Researcher: The target is sarcosine oxidase subunit gamma: MFESRIASPFAGESDAIASLGPIGRAVLRCREADIGSISDKLGIALPRAACRSESNGPSSALWLGPDEWLLLHADLQDDWVSRLAAHLEGELCSLVDVSHRQVALAVQGARAAEILASGCALDLSPRAFPVGMCTRTMFARAEVVLWRTGSMSFHLDVWRSFARYVEALLREAESEN

The starting minibinder is: GRRRLLMDKFAEYMIEEYEDIEKEYKEYEKNREKLSPKELKKLADLREEKIEMEEFFKTLEKSIYYFLFENQ

How does it sit?

Modeller: Mainly through its second and third helices. Binder Phe10, Tyr13, Met14, Met53 and Phe56 cover a largely aromatic target patch around Trp159, Phe162 and Tyr165, while acidic side chains pair with surrounding target arginines. All structures and outcomes here are computed, with no experiment behind them.

Researcher: Binder Arg2 pairs with target Glu172 and Glu176; binder Glu52 bonds to target Arg101, Arg160 and Trp159. Do arginine 2 to methionine and glutamate 52 to aspartate compromise binding?

Modeller: Yes, predicted binding weakens. The binder shifts, Met2 merely touches target Glu172, and Asp52 keeps only target Arg101. Lost charge pairs may explain it.

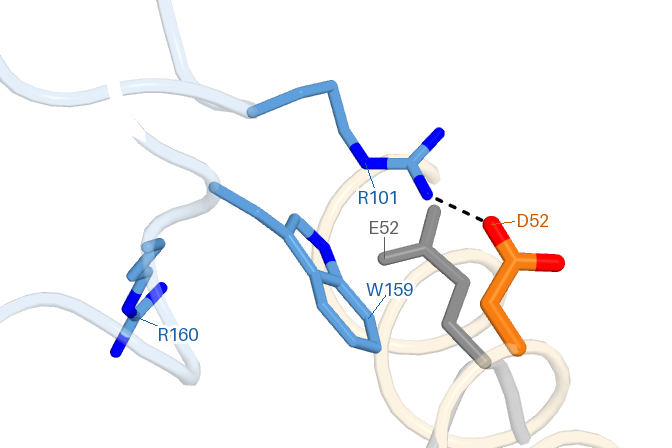
Glutamate 52 to aspartate by target Arg101, Trp159 and Arg160, with the old side chain gray, the new orange and the target blue. In every panel, a dashed line is a polar contact in that particular model; the description keeps to bonds found in a majority of the models.

Researcher: Met53 rests on target Trp159 and Ser161, and Glu61 pairs with target Arg141. What do methionine 53 to isoleucine and glutamate 61 to alanine do to affinity?

Modeller: They lower it sharply in the prediction, leaving no reliable placement. Branched isoleucine may fit poorly, and alanine cannot form a salt bridge.

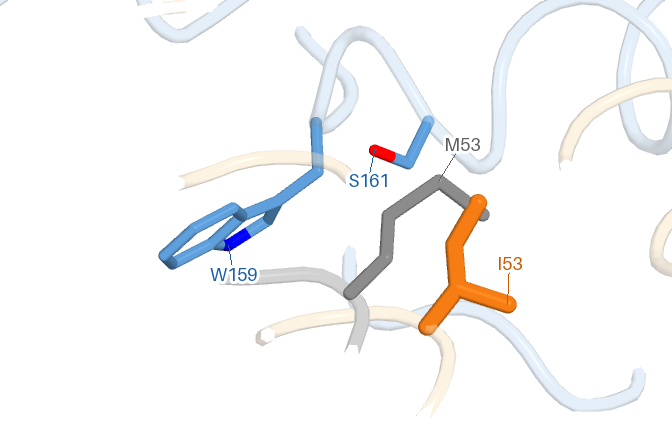
Methionine 53 to isoleucine by target Trp159 and Ser161.

Researcher: Phe10 lies against target Arg141, Phe162 and Tyr165. Could phenylalanine 10 to isoleucine, with glutamate 61 to threonine, cost some grip?

Modeller: Yes, the modelled grip loosens greatly, and docking becomes uncertain. Losing either the ring or the charge could be responsible.

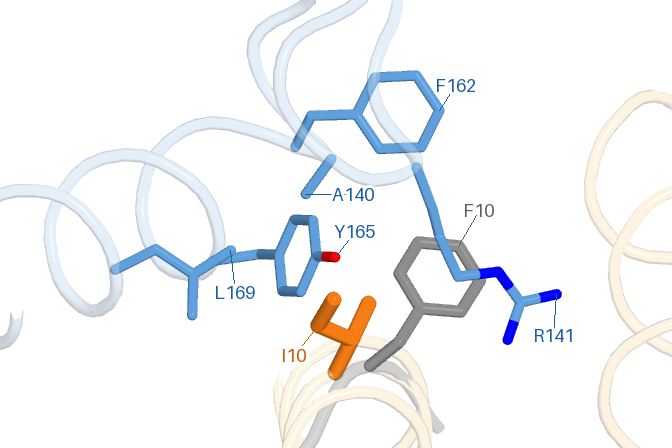
Phenylalanine 10 to isoleucine, overlaid on the earlier pose, by target Arg141, Phe162 and Tyr165.

Researcher: Glu17 pairs with target Arg164. Does glutamate 17 to aspartate, with methionine 53 to histidine, at least match the working design?

Modeller: No, it is predicted to fall far short, with no trustworthy pose. Aspartate may lack reach, and histidine is more polar than methionine.

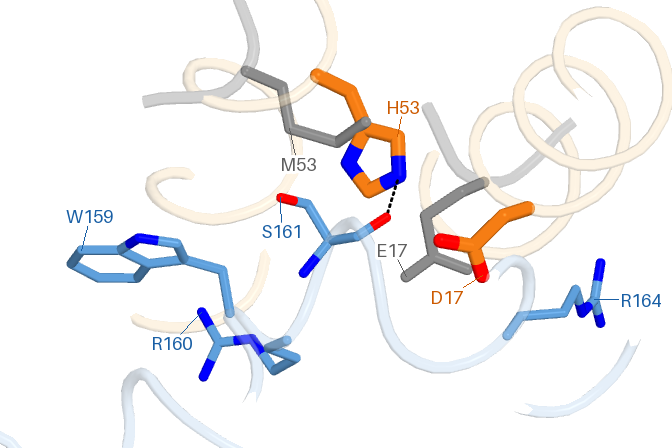
Glutamate 17 to aspartate and methionine 53 to histidine by target Trp159, Ser161 and Arg164.

Researcher: Leu6 touches target Leu169. What's the effect of leucine 6 to alanine with glutamate 61 to aspartate?

Modeller: Negative, and strongly so in the prediction. No dependable complex emerges. Both side chains shorten, so even retaining the charge may not suffice.

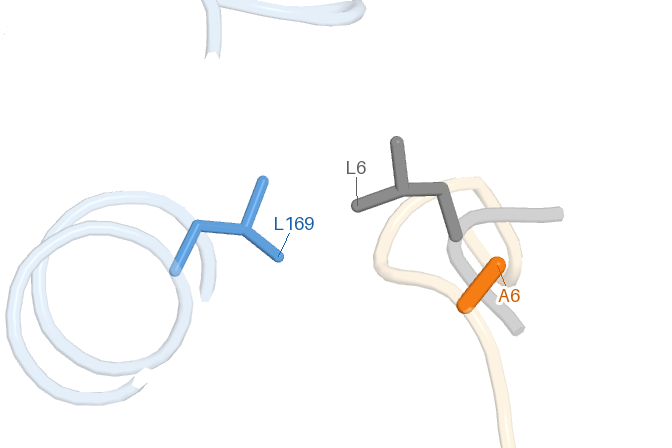
Leucine 6 to alanine, overlaid on the earlier pose, by target Leu169.

Researcher: Lys42 has no lasting target contact. Does lysine 42 to aspartate, alongside glutamate 52 to aspartate again, compromise binding?

Modeller: No, it's a predicted improvement and becomes the working design. The binder shifts, with Asp52 pairing with target Arg101 and resting against Trp159. Binder Arg3 gains target Ser118 and Glu176. Asp42 stays free, though its charge may suit this arginine-rich site.

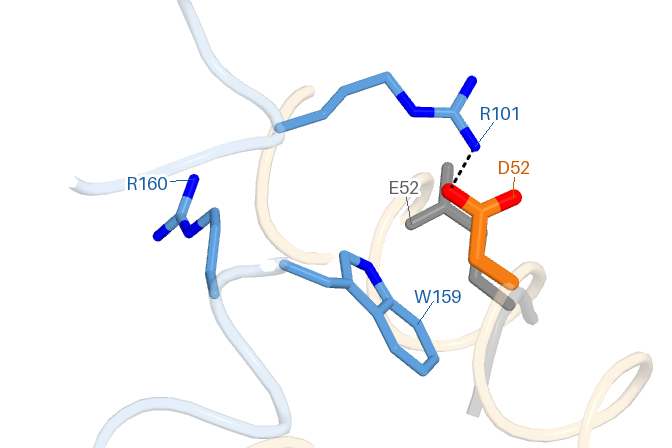
Glutamate 52 to aspartate by target Arg101, Trp159 and Arg160.

Researcher: Arg2 now touches target Glu172, and Glu17 meets target Ser161 and Arg164. What do arginine 2 to lysine and glutamate 17 to aspartate do?

Modeller: Computed affinity plunges, and placement is unclear. Both Asp17 variants fare badly, suggesting glutamate's length matters, though neither isolates it.

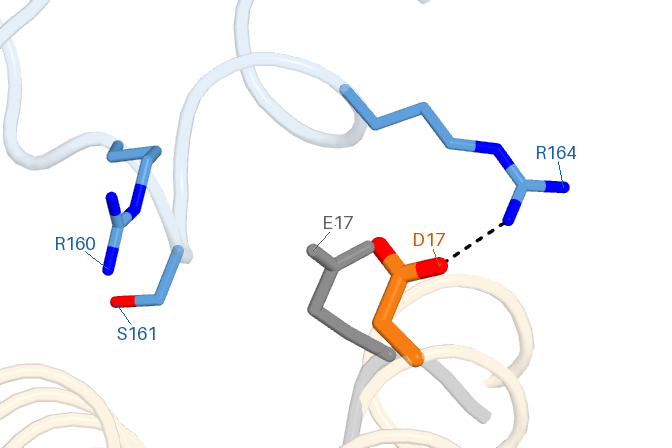
Glutamate 17 to aspartate by target Ser161 and Arg164.

Researcher: Asp45 touches target His100, and Phe56 sits against target Trp159 and Phe162. Could aspartate 45 to glutamate and phenylalanine 56 to tryptophan cost grip?

Modeller: Yes, the predicted grip loosens. Both keep their partners, while binder Arg3 loses target Glu176. The contacts offer little explanation.

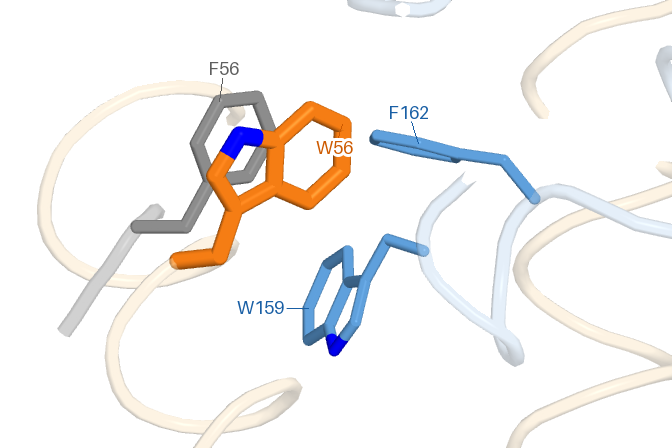
Phenylalanine 56 to tryptophan by target Trp159 and Phe162.

Researcher: Phe10 still has its target partners, and Ile21 grazes target Ser161. Does phenylalanine 10 to leucine, with isoleucine 21 to methionine, hold up to the working design?

Modeller: No, it falls short in the model. The binder moves, and Met21 makes no stable contact. Leu10 touches target Tyr165 and Leu169 but loses Arg141 and Phe162, which a flat ring probably spans better.

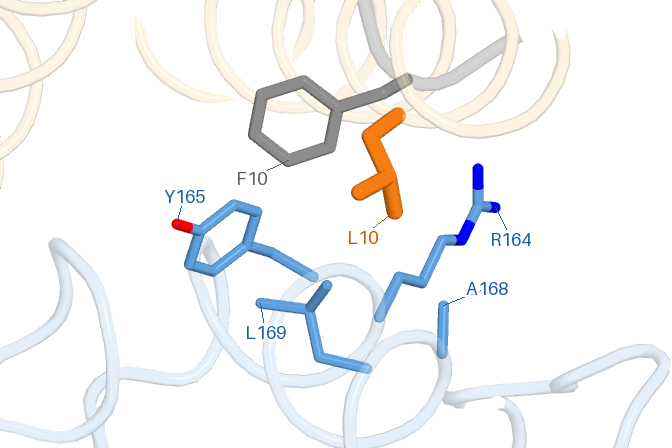
Phenylalanine 10 to leucine by target Tyr165 and Leu169, with the old binder overlaid on the new pose.

Researcher: Tyr13 covers target Arg164, Tyr165 and Ala168. Glu49 touches target Arg160 and hydrogen-bonds to Ser161. Your verdict on tyrosine 13 to asparagine with glutamate 49 to lysine?

Modeller: Strongly negative, as computed, without a credible pose. Asparagine offers less packing surface, and target Arg160 may repel lysine.

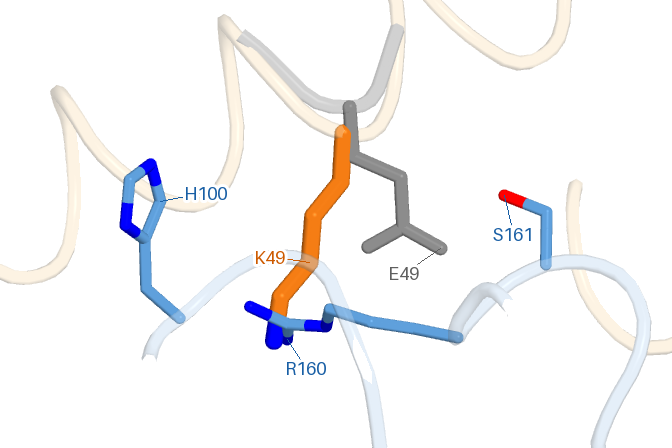
Glutamate 49 to lysine, overlaid on the earlier pose, by target Arg160 and Ser161.

Researcher: Asp45 borders target His100, while Leu60 has no regular partner. Do aspartate 45 to tyrosine and leucine 60 to glutamate compromise binding?

Modeller: No, predicted binding improves, and both carry forward. Tyr45 lies against target His100, perhaps offering more surface, while Glu60 stays free. The binder shifts: its Arg2 and Arg3 lose contacts, but its Asp8 pairs with target Arg141 and its Lys9 reaches target Leu169 and Glu172.

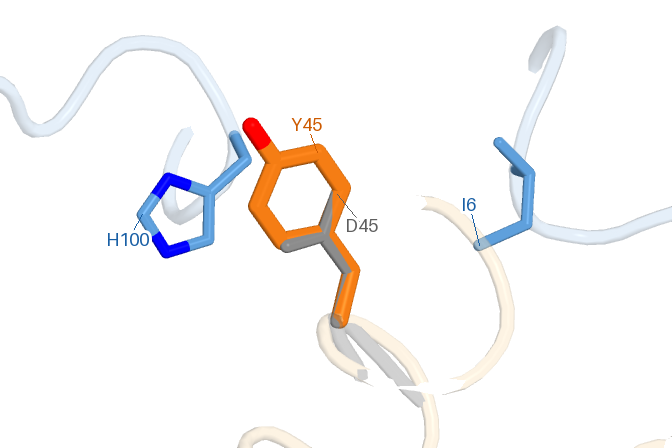
Aspartate 45 to tyrosine by target His100, with the old binder overlaid on the new pose.

Researcher: Glu49 still meets target Arg160 and Ser161, and Phe56 target Trp159 and Phe162. What do glutamate 49 to leucine and phenylalanine 56 to histidine do to affinity?

Modeller: They lower the computed affinity greatly. In a shifted pose, Leu49 loses the hydrogen bond to target Ser161, and His56 loses target Trp159. Probably a polar anchor and hydrophobic packing both suffer.

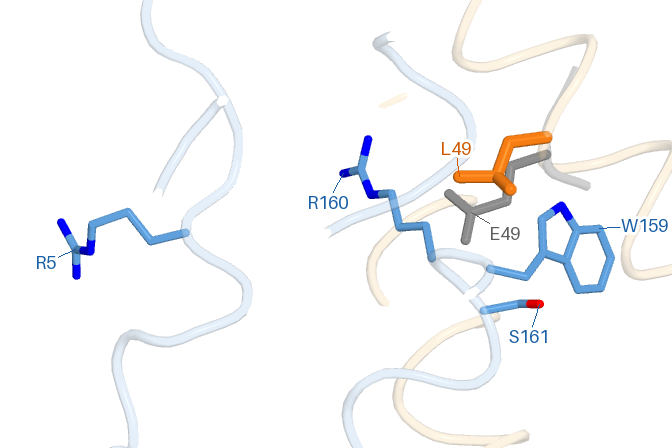
Glutamate 49 to leucine by target Trp159, Arg160 and Ser161.

Researcher: Lys9 touches target Leu169 and pairs with Glu172; Lys23 has no lasting contact. Could lysine 9 to isoleucine and lysine 23 to alanine cost grip?

Modeller: No, the modelled grip tightens, making this the working design. Ile9 only brushes target Tyr165 and Ala23 stays free, but binder Glu49 gains packing and a hydrogen bond with target Trp159. Shedding positive charge may help.

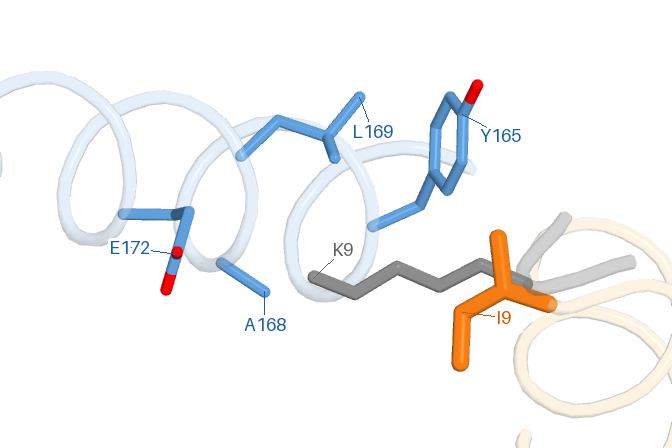
Lysine 9 to isoleucine by target Tyr165, Leu169 and Glu172.

Researcher: Asp52 pairs with target Arg101, and Asn71 has no steady partner. Does aspartate 52 to glutamate, with asparagine 71 to glutamate, do at least as well?

Modeller: No, it is expected to fall short. Glu71 stays free. Glu52 keeps target Arg101 and gains Trp159, but binder Glu49 loses Trp159 and its bond to the target's Ser161 backbone. The glutamates may compete.

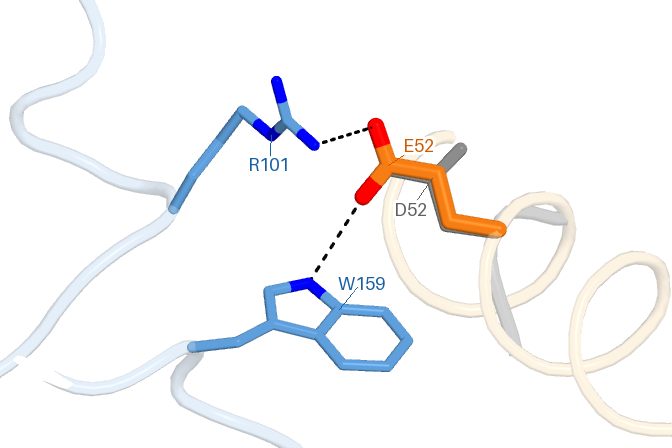
Aspartate 52 to glutamate by target Arg101 and Trp159, with the old binder overlaid on the new pose.

Researcher: Neither Glu12 nor Arg47 consistently touches the target. How do glutamate 12 to lysine and arginine 47 to lysine fare?

Modeller: Negatively, by prediction. Neither lysine engages, yet binder Glu49 and Met53 lose target Trp159. Added positive charge might contribute, but the link is unclear.

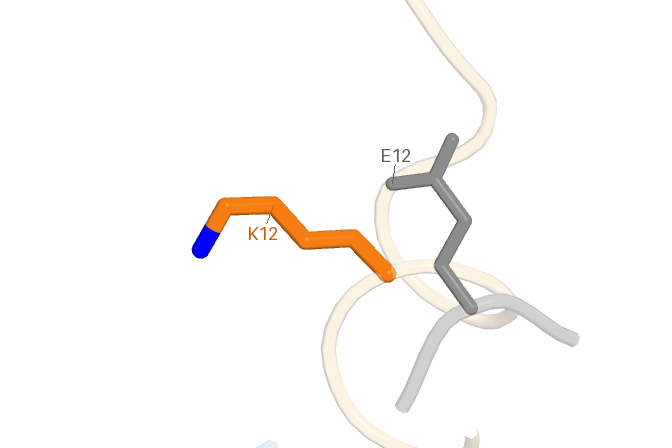
Glutamate 12 to lysine, with no target residue near enough to draw.

Researcher: Glu27 has no stable contact. Does glutamate 27 to tyrosine, with aspartate 52 to glutamate beside target Arg101, compromise binding?

Modeller: Yes, in the prediction. Tyr27 finds no partner, and Glu52 again takes target Trp159 while binder Glu49 loses it, consistent with competition.

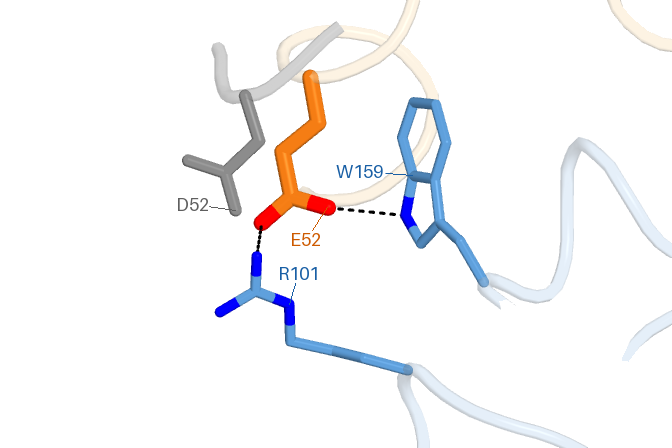
Aspartate 52 to glutamate by target Arg101 and Trp159.

Researcher: Tyr66 also lacks a steady partner. What does tyrosine 66 to asparagine do, combined with aspartate 52 to glutamate?

Modeller: It lowers predicted affinity. Asn66 stays free, and the same exchange occurs at target Trp159. Its recurrence with different accompanying replacements points toward Glu52.

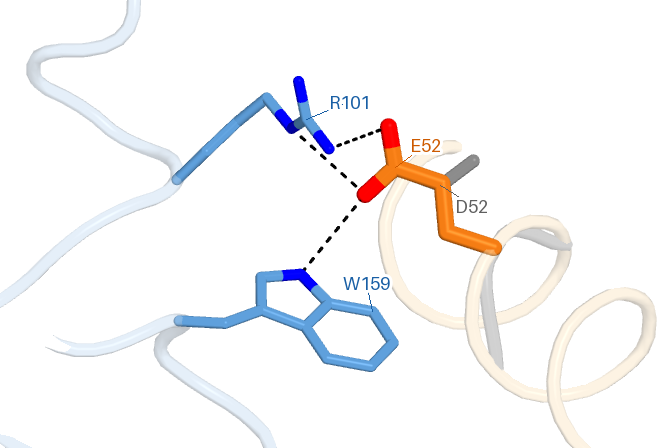
Aspartate 52 to glutamate by target Arg101 and Trp159, with the old binder overlaid on the new pose.

Researcher: Glu48 hydrogen-bonds to target His100, and Glu49 engages target Trp159, Arg160 and Ser161. Could glutamate 48 to aspartate and glutamate 49 to aspartate cost grip?

Modeller: Yes, the computed grip loosens. Asp48 switches to target Arg101, and Asp49 scarcely reaches target Arg160. Both seem too short for the original hydrogen bonds.

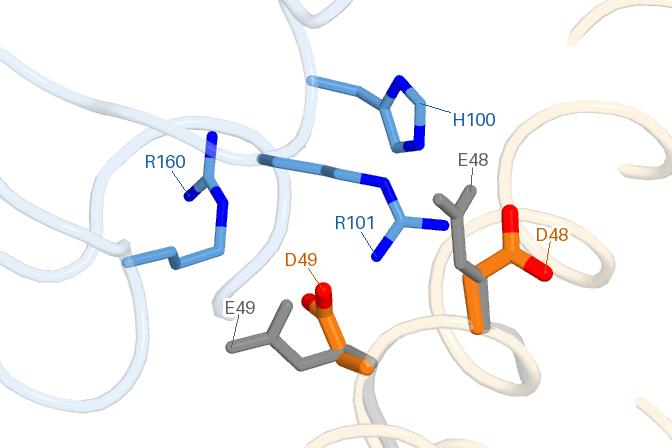
Glutamates 48 and 49 to aspartate by target His100, Arg101 and Arg160, with the old binder overlaid on the new pose.

Researcher: Which design comes out best?

Modeller: The one carrying Ile9, Ala23, Asp42, Tyr45, Asp52 and Glu60, confidently placed and predicted to bind far better than the start: GRRRLLMDIFAEYMIEEYEDIEAEYKEYEKNREKLSPKELKDLAYLREEKIDMEEFFKTEEKSIYYFLFENQ

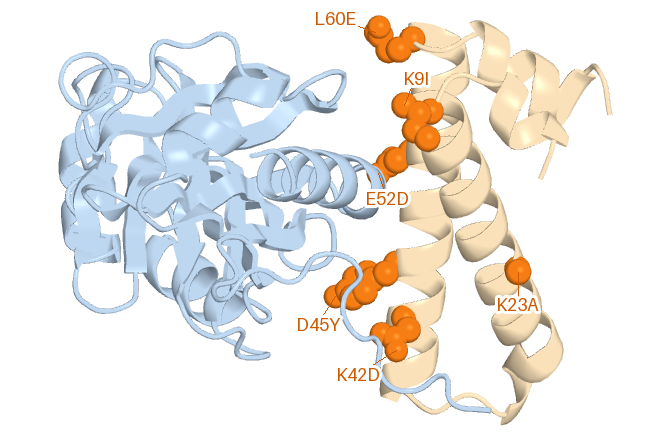
The final complex, target pale blue and binder pale orange, with changed side chains as orange spheres.

Researcher: What does this target want from a binder?

Modeller: The predictions favor a hydrophobic center ringed by acids, though paired replacements leave individual credit uncertain. Binder Phe10, Tyr13, Met14, Met53 and Phe56 supply rings and flexible methionines around target Trp159, Phe162 and Tyr165. Binder Tyr45 and Glu48 meet target His100.

Binder Asp8 and Glu61 pair with target Arg141, and binder Glu17 and Asp20 with target Arg164. Length appears to matter: glutamate is favored at binder positions 17, 48, 49 and 61, but aspartate at 52, where it holds target Arg101 and seemingly leaves Trp159 to binder Glu49.

The predictions argue against shrinking the central aromatics, putting branched or polar residues at binder position 53, shortening those glutamates, or adding positive charge.